# Side-chain swaps in a nanobody designed against SdhE

The target was the FAD assembly factor SdhE from Vibrio vulnificus.

Target sequence: MYTTEEKARIRWACRRGMLELDVVVMPFFEECFDKLSEQEQRDFVSLLECDDPDLFTWVMGHGRSENLGHASMVDKIVAHNLSKVR

Starting nanobody (VHH), numbered sequentially along the chain: QVQLVESGGGLVQAGGSLRLSCAASRYIEGVNYLAWFRRAPGKEREFVAAITWIGRITYYADSVKGRFTISRDHAKNTVSLQMNSLRPEDTAVYYCAILEPLKGSSSFLIRPYWGQGTRVTVSA

Folding the sequences together gives this model.
Amino acid sequence: MYTTEEKARIRWACRRGMLELDVVVMPFFEECFDKLSEQEQRDFVSLLECDDPDLFTWVMGHGRSENLGHASMVDKIVAHNLSKVR
Amino acid sequence: QVQLVESGGGLVQAGGSLRLSCAASRYIEGVNYLAWFRRAPGKEREFVAAITWIGRITYYADSVKGRFTISRDHAKNTVSLQMNSLRPEDTAVYYCAILEPLKGSSSFLIRPYWGQGTRVTVSA
């Protein structure tokens, strides 16, 4: 679905400038994005268009998006991060 | 500082149910998640389920979705795992955990605080 150049742009968009977001979002992209379905990939890219305060709220478990695709994607991102706890 | 005590483990037949419980010795400020992990013989500890401190948002490993339910009782300061439709593959030591996000660290997002574990054996 996405070309190498498009994925480079997506990778750049994963850098949010907040440590809490950068260390959750970027590893998910690198480790999981290629394994997602086309719809899930589109949901991830669309999620990156949201404002950092909203992303922070959702990733930290302090709220949930009304957009179902975004909410589902945040759940996957958080579950992936939790799965790496040793 | 804080201690976690799991209970409810045991031997159960495949298809059966168990409810695990975990009590914290005191209220923990700043805790973002209460969670269950498990370690099967010869395997690494793996994530099972988590629930946010406020008790409204849950996360599950794919292998347990639809069969396990994590819940929290705020009044009792406990977290529970309802395990239904158990399979022999669910045999493991189950650990309760408090997961606290680590601020300012470049290497670690979450610092886990582990309980001692409770054994669950699912016979064929």

All structures and binding outcomes described here were computed, not measured.

## Trial 1: N32W, Y33F and P101F

The combination of N32W, Y33F and P101F was predicted to be an improvement and became the running best. In CDR1, N32 had only grazed target M60, whereas W32 lay against target V24, M60, V78 and N81 and hydrogen-bonded to the backbone of target V59. F33 kept the tyrosine's contacts with target V78 and L82. In CDR3, F101 reached target E20, V23, V24 and M60, where proline had lacked a consistent partner. Burial of nonpolar surface probably helped, but the binder also moved, and no single swap could be credited.

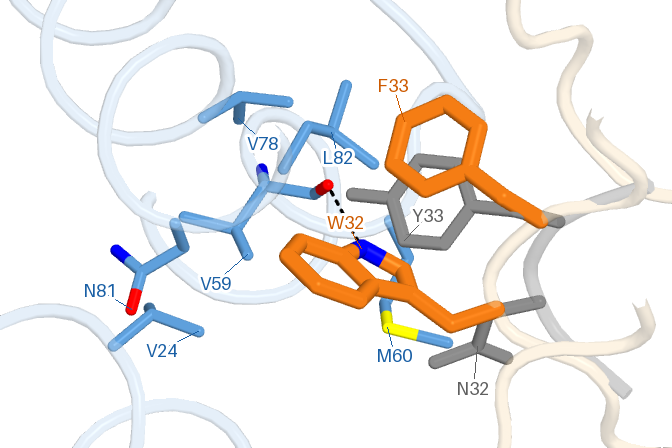
N32W and Y33F near target V24, V59, M60, V78, N81 and L82, with the old binder overlaid on the new pose (old side chains gray, new ones orange, target residues blue). Each close-up shows one of several predicted models, with close polar atoms joined by dashes; the description keeps to bonds found in a majority of the models.

## Trial 2: L99F and L102F

The L99F and L102F variant was expected to bind less avidly than the running best and was dropped. In CDR3, F99 retained the leucine's contact with target V85 and added target L82, while F102 lost a marginal contact with target L19. These small changes did not explain the result.

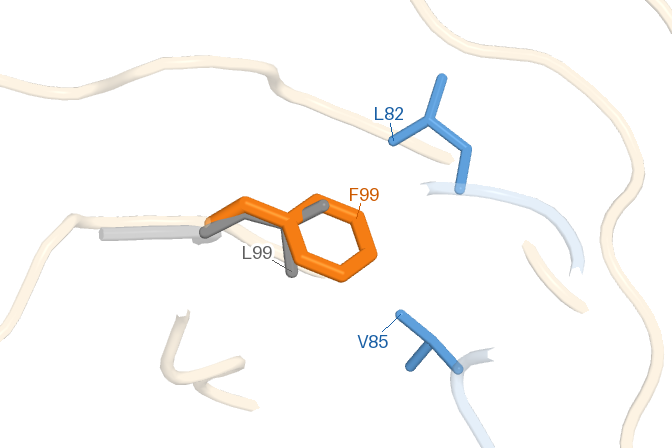
L99F beside target L82 and V85.

## Trial 3: R56G

Next came R56G, which improved modelled binding and was carried forward. The CDR2 arginine had made no lasting contact, and the glycine only brushed target G61. Nearby, however, the binder's T52 and the backbone of its G55 both gained hydrogen bonds to the backbone of target G61. Glycine's small size and flexibility may have let the two loops settle together.

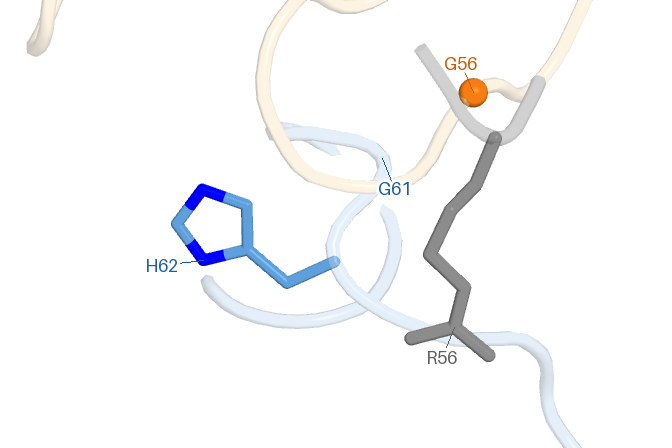
R56G near target G61 and H62.

## Trial 4: Y59H, F101K and I110W

Together, Y59H, F101K and I110W weakened predicted binding and were not kept. In CDR2, Y59 had hydrogen-bonded to target D75 and rested against target V78 and L82; histidine retained only the V78 contact. In CDR3, K101 formed a salt bridge with target E20 but gave up target V23, V24 and M60, and position 110 exchanged target V23 for M60. The ion pair may have been poor compensation for lost nonpolar contact, although the swaps were not separated.

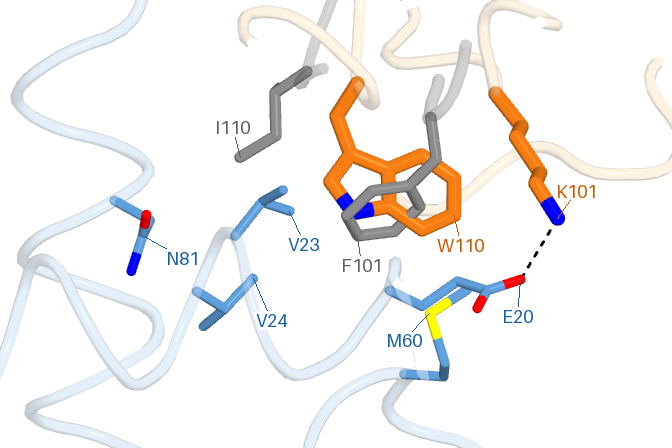
F101K and I110W with target E20, V23, V24, M60 and N81.

## Trial 5: Y59W

Y59W was a predicted setback, so tyrosine stayed. Tryptophan reproduced both the hydrogen bond to target D75 and the contacts with target D75, V78 and L82. The losses lay elsewhere in CDR2, where I54 left target H62 and G55 lost its backbone hydrogen bond with target G61. Accommodating the larger ring may have displaced the loop.

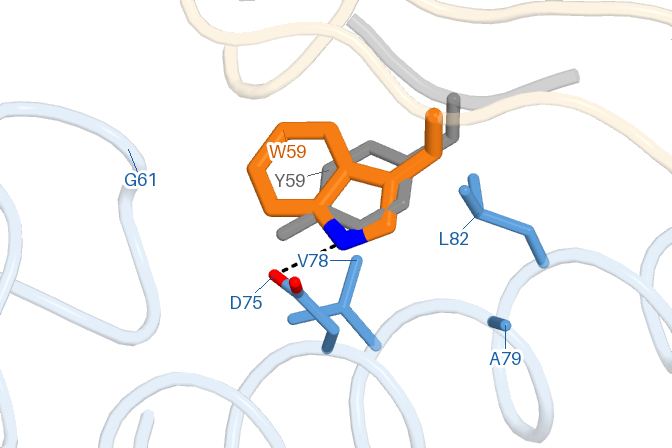
Y59W among target G61, D75, V78, A79 and L82.

## Trial 6: W32D

The W32D variant was computed to bind less avidly than the running best and was discarded. Binder W32 had covered target V24, M60 and V78 and hydrogen-bonded to the backbone of target V59; aspartate held none of these. Binder F47, F108 and I110 picked up contacts, but binder A50, T52 and I54 lost some of theirs. A short, charged side chain appeared ill suited to this largely hydrophobic site.

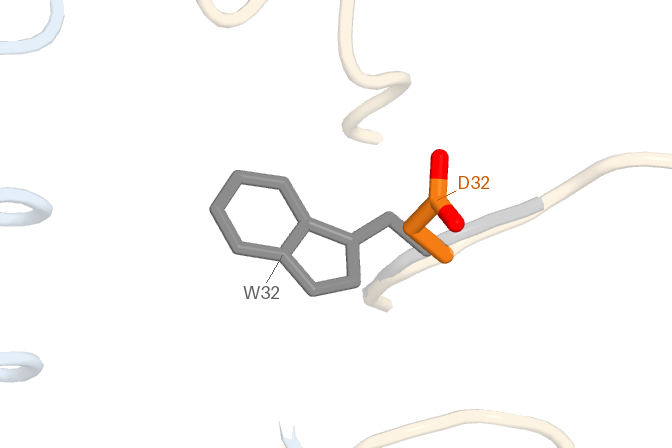
W32D, with the old binder overlaid on the new pose and no target residue near enough to draw.

## Trial 7: W32F, I57N and I110Q

This trial combined W32F, I57N and I110Q, which greatly worsened modelled binding and were not retained. Of the tryptophan's partners, F32 kept only target M60, and its ring had no NH to offer the backbone of target V59. In CDR2, N57 stayed on target G61 but lost target G63 and R64, while Q110 in CDR3 lost target V23. The binder changed position, and its T52 separated from target G61. With losses in all three CDRs, the decline could not be assigned to one swap.

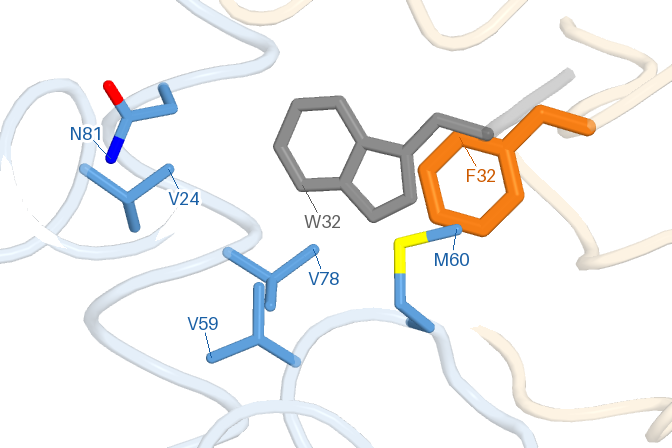
W32F with target V24, V59, M60, V78 and N81.

## Trial 8: F33E

F33E sharply weakened predicted binding, leaving the running best unchanged. The CDR1 phenylalanine had sat against target V78 and L82, which glutamate scarcely reached. Binder W32 also lost target V24, and binder Y59 lost its hydrogen bond to target D75. A carboxylate is costly to remove from water, and placing one beside these aliphatic helix residues probably unsettled the neighbouring contacts too.

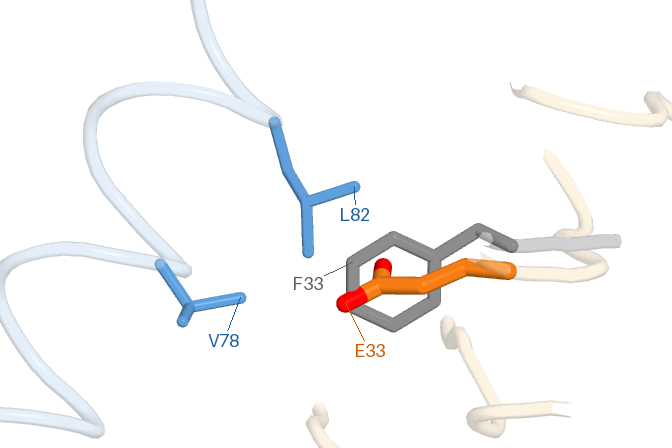
F33E opposite target V78 and L82.

## Trial 9: F33Y and F101R

The pairing of F33Y and F101R was a computed setback and was set aside. Binder Y33 contacted target L82 but no longer V78. Binder R101 formed a salt bridge with target E20 and kept target M60, while losing target V23 and V24. Binder W32 also withdrew from target V24 and V78, and its hydrogen bond moved from the backbone of target V59 to that of M60. As with lysine in trial 4, a cation at position 101 seemed a poor substitute for the ring, though neither was tested alone.

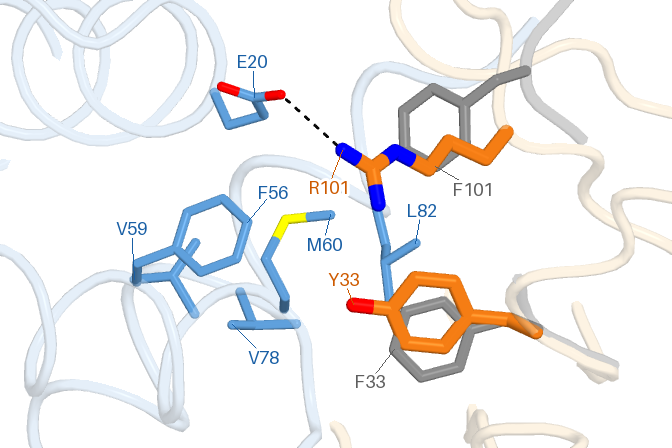
F101R and F33Y near target E20, F56, V59, M60, V78 and L82, with the old binder overlaid on the new pose.

## Trial 10: E100A and L109E

The E100A and L109E variant was predicted to bind more avidly than the running best and replaced it. Neither new CDR3 residue engaged the target consistently, and of the old pair only L109 had skimmed target V23. Elsewhere, binder W32 gained target N81, and binder G55 lost its backbone hydrogen bond with target G61. The contacts offered no clear reason for the gain.

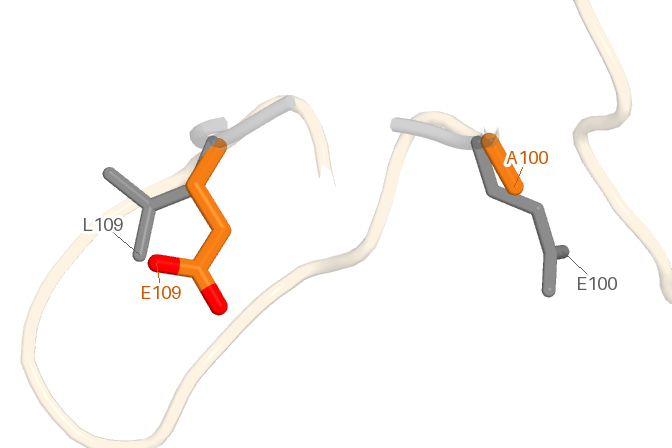
L109E and E100A, with no target residue within drawing range.

## Trial 11: G55N

The next swap was G55N, which worsened computed binding and was not adopted. The CDR2 glycine had made only glancing contact with target G61 and H62. Asparagine lay against target H62 and hydrogen-bonded to its backbone, but binder I57 lost target G63 and R64. The added side chain may have gained its hydrogen bond at the expense of the loop's overall fit.

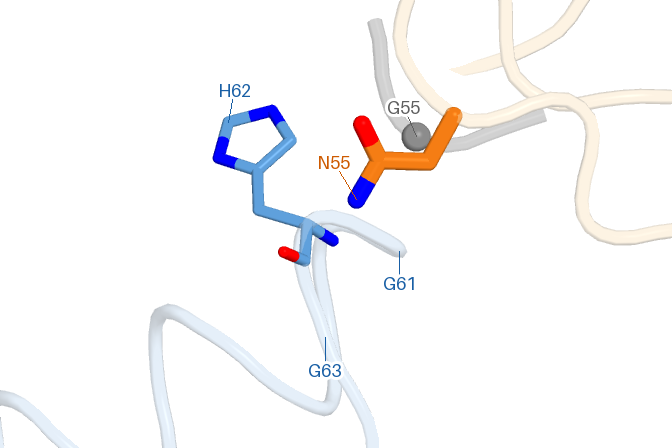
G55N alongside target G61, H62 and G63.

## Trial 12: A50I

A50I greatly weakened modelled binding, so alanine remained. Both side chains at this CDR2 position contacted target L82. With isoleucine, however, binder Y59 lost target L82 and binder W32 lost target V78, although binder G55 recovered its backbone hydrogen bond with target G61. The branched side chain probably acted as a wedge in a space that a methyl group had already filled.

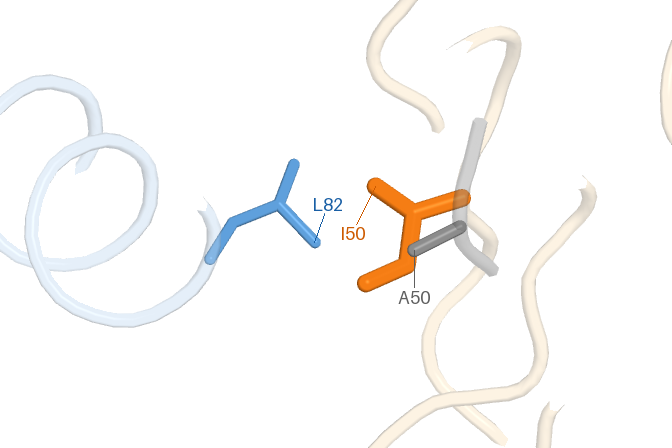
A50I next to target L82.

## Trial 13: T52S

T52S was predicted to be an improvement and entered the running best. Like threonine, the CDR2 serine contacted target G61 and hydrogen-bonded to its backbone. In CDR1, W32 exchanged target V24 for L82, while F33 lost target L82. Removing a methyl group while keeping the hydroxyl may have allowed a subtly different seating, but the contacts did not show why this was favored.

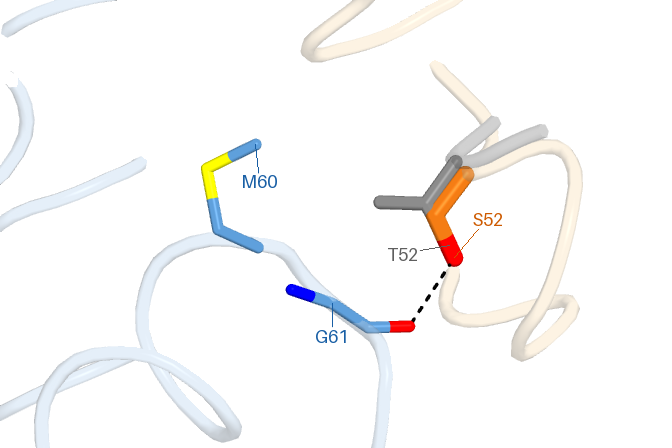
T52S beside target M60 and G61.

## Trial 14: Y59K and L99I

The Y59K and L99I variant was expected to bind less avidly than the running best and went no further. Binder K59 formed a salt bridge with target D75 and kept target V78, but lost target L82 and brought its positive charge close to target R64. Binder I99 contacted target V85 as leucine had. Around target L82, binder A50 lost contact and binder F33 regained it. Repulsion and loss of the ring plausibly outweighed the salt bridge, though L99I could also have contributed.

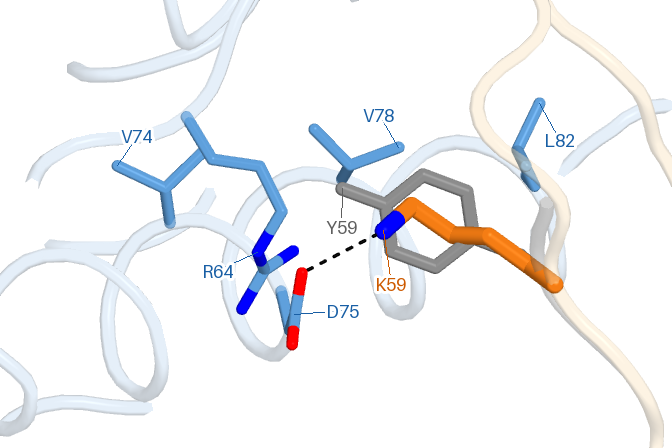
Y59K among target R64, V74, D75, V78 and L82.

## Trial 15: I28P, S52T and K103R

This trial introduced I28P, S52T and K103R, which left predicted binding about the same and were not carried forward. Position 28 in CDR1 had no regular partner before or after, and R103 in CDR3 only brushed target L19. Binder T52 still met target G61, but without the hydrogen bond, and binder I110 lost target V23. Given trial 13, the other swaps may have offset a cost of threonine, although the contacts did not establish this.

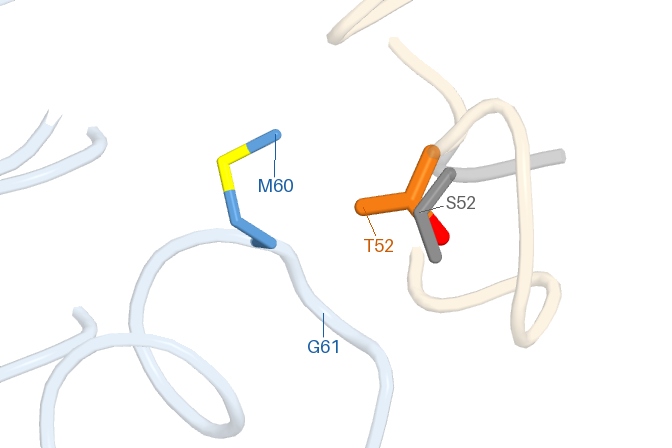
S52T near target M60 and G61.

## Trial 16: W32N, G104Y and S106D

Together, W32N, G104Y and S106D severely weakened computed binding and were discarded. Binder N32 hydrogen-bonded to the backbone of target M60 instead of V59 and lost the tryptophan's packing against target M60, V78, N81 and L82. In CDR3, the previously unengaged positions 104 and 106 gained only faint contact with target L19. Binder Y59 also lost its hydrogen bond to target D75. In light of trial 6, removal of the indole was the likeliest cause, though it was not isolated here.

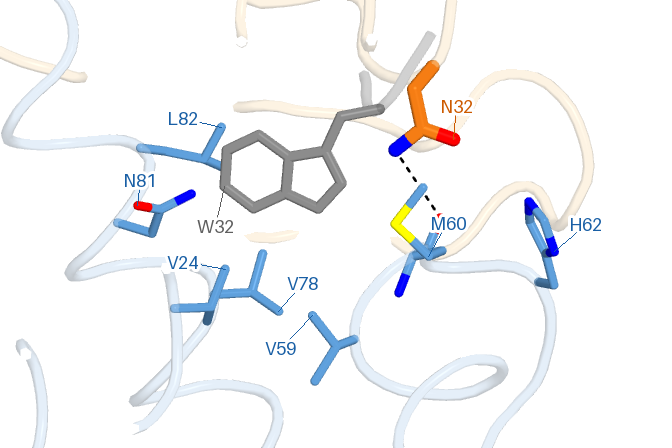
W32N with target V24, V59, M60, H62, V78, N81 and L82.

## Trial 17: E29S and S52T

E29S with S52T was a predicted setback, and neither was kept. Position 29 in CDR1 had no stable target partner in either form, and binder T52 preserved the hydrogen bond to target G61. As in trial 15, binder W32 exchanged target L82 for V24, binder F33 regained target L82, and binder I110 lost target V23. The result agreed with a preference for serine at position 52, without excluding an effect of E29S.

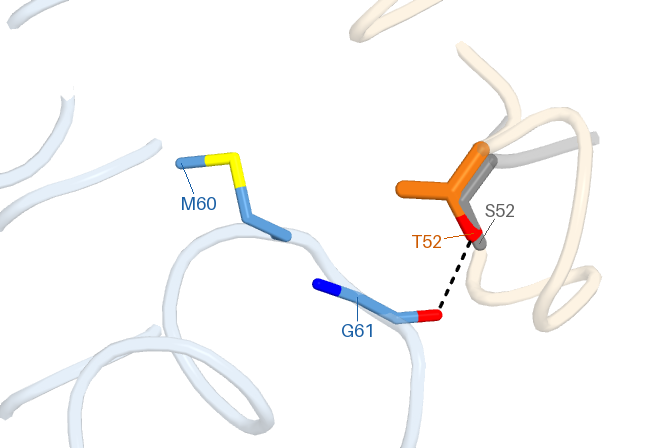
S52T alongside target M60 and G61.

## Trial 18: W53F

The W53F variant was predicted to bind about as well as the running best, which was retained. Neither ring at this CDR2 position made lasting contact with the target, which probably explained the tolerance. Elsewhere, binder F33 regained target L82 and binder F101 lost target V23.

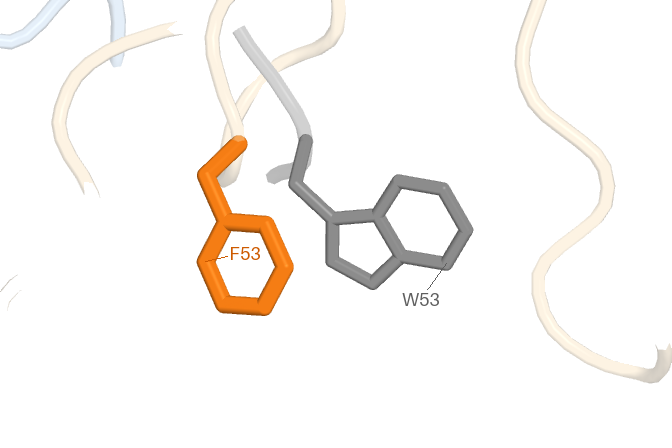
W53F, with no target residue close enough to show.

## The final design and what the predictions favored

The best design overall came from trial 13 and carried N32W, Y33F, T52S, R56G, E100A, P101F and L109E. It was predicted to bind far better than the starting nanobody, and its interface was modelled with confidence.

Final sequence: QVQLVESGGGLVQAGGSLRLSCAASRYIEGVWFLAWFRRAPGKEREFVAAISWIGGITYYADSVKGRFTISRDHAKNTVSLQMNSLRPEDTAVYYCAILAFLKGSSSFEIRPYWGQGTRVTVSA

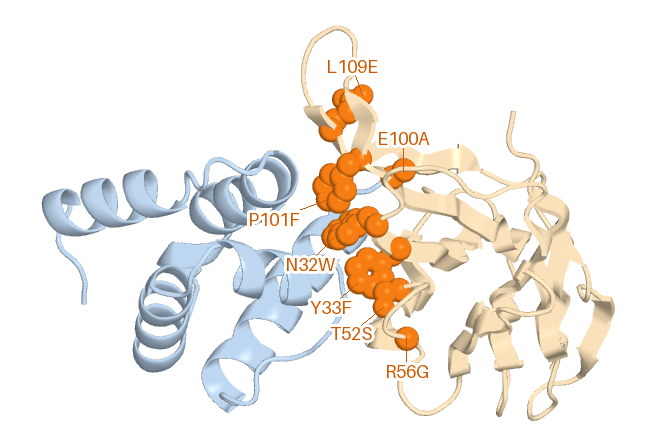
The whole final complex, with the target pale blue, the binder pale orange and the side chains that differ from the start shown as orange spheres.

The predictions favored aromatic coverage of the target's nonpolar helical surfaces. Binder W32 spanned target M60, V78, N81 and L82 while hydrogen-bonding to the backbone of target V59, and every variant that replaced it fared worse. Binder F33 covered target V78, and binder F101 covered target E20, V23, V24 and M60. At binder position 59, tyrosine best combined a hydrogen bond to target D75 with packing against target V78 and L82.

Elsewhere in CDR2, small residues were preferred: alanine at 50 against target L82, serine at 52 bonding to the backbone of target G61, and glycines at 55 and 56 beside that target loop. Binder I54 contacted target H62, and binder I57 met target G61 and R64. Binder F47 added to the cover of target L82, and binder F108 and I110 lay over target V23. Binder F37, L99, P112 and W114 surrounded target V85, and binder E44 paired with target R86, although the framework positions were never varied.

The predictions disfavored charged or small polar replacements for the interface aromatics, even in variants that gained a salt bridge to target E20 or D75. They also disfavored extra bulk at binder positions 50, 55 and 59, where a swap could keep or add contacts of its own while its neighbours lost theirs.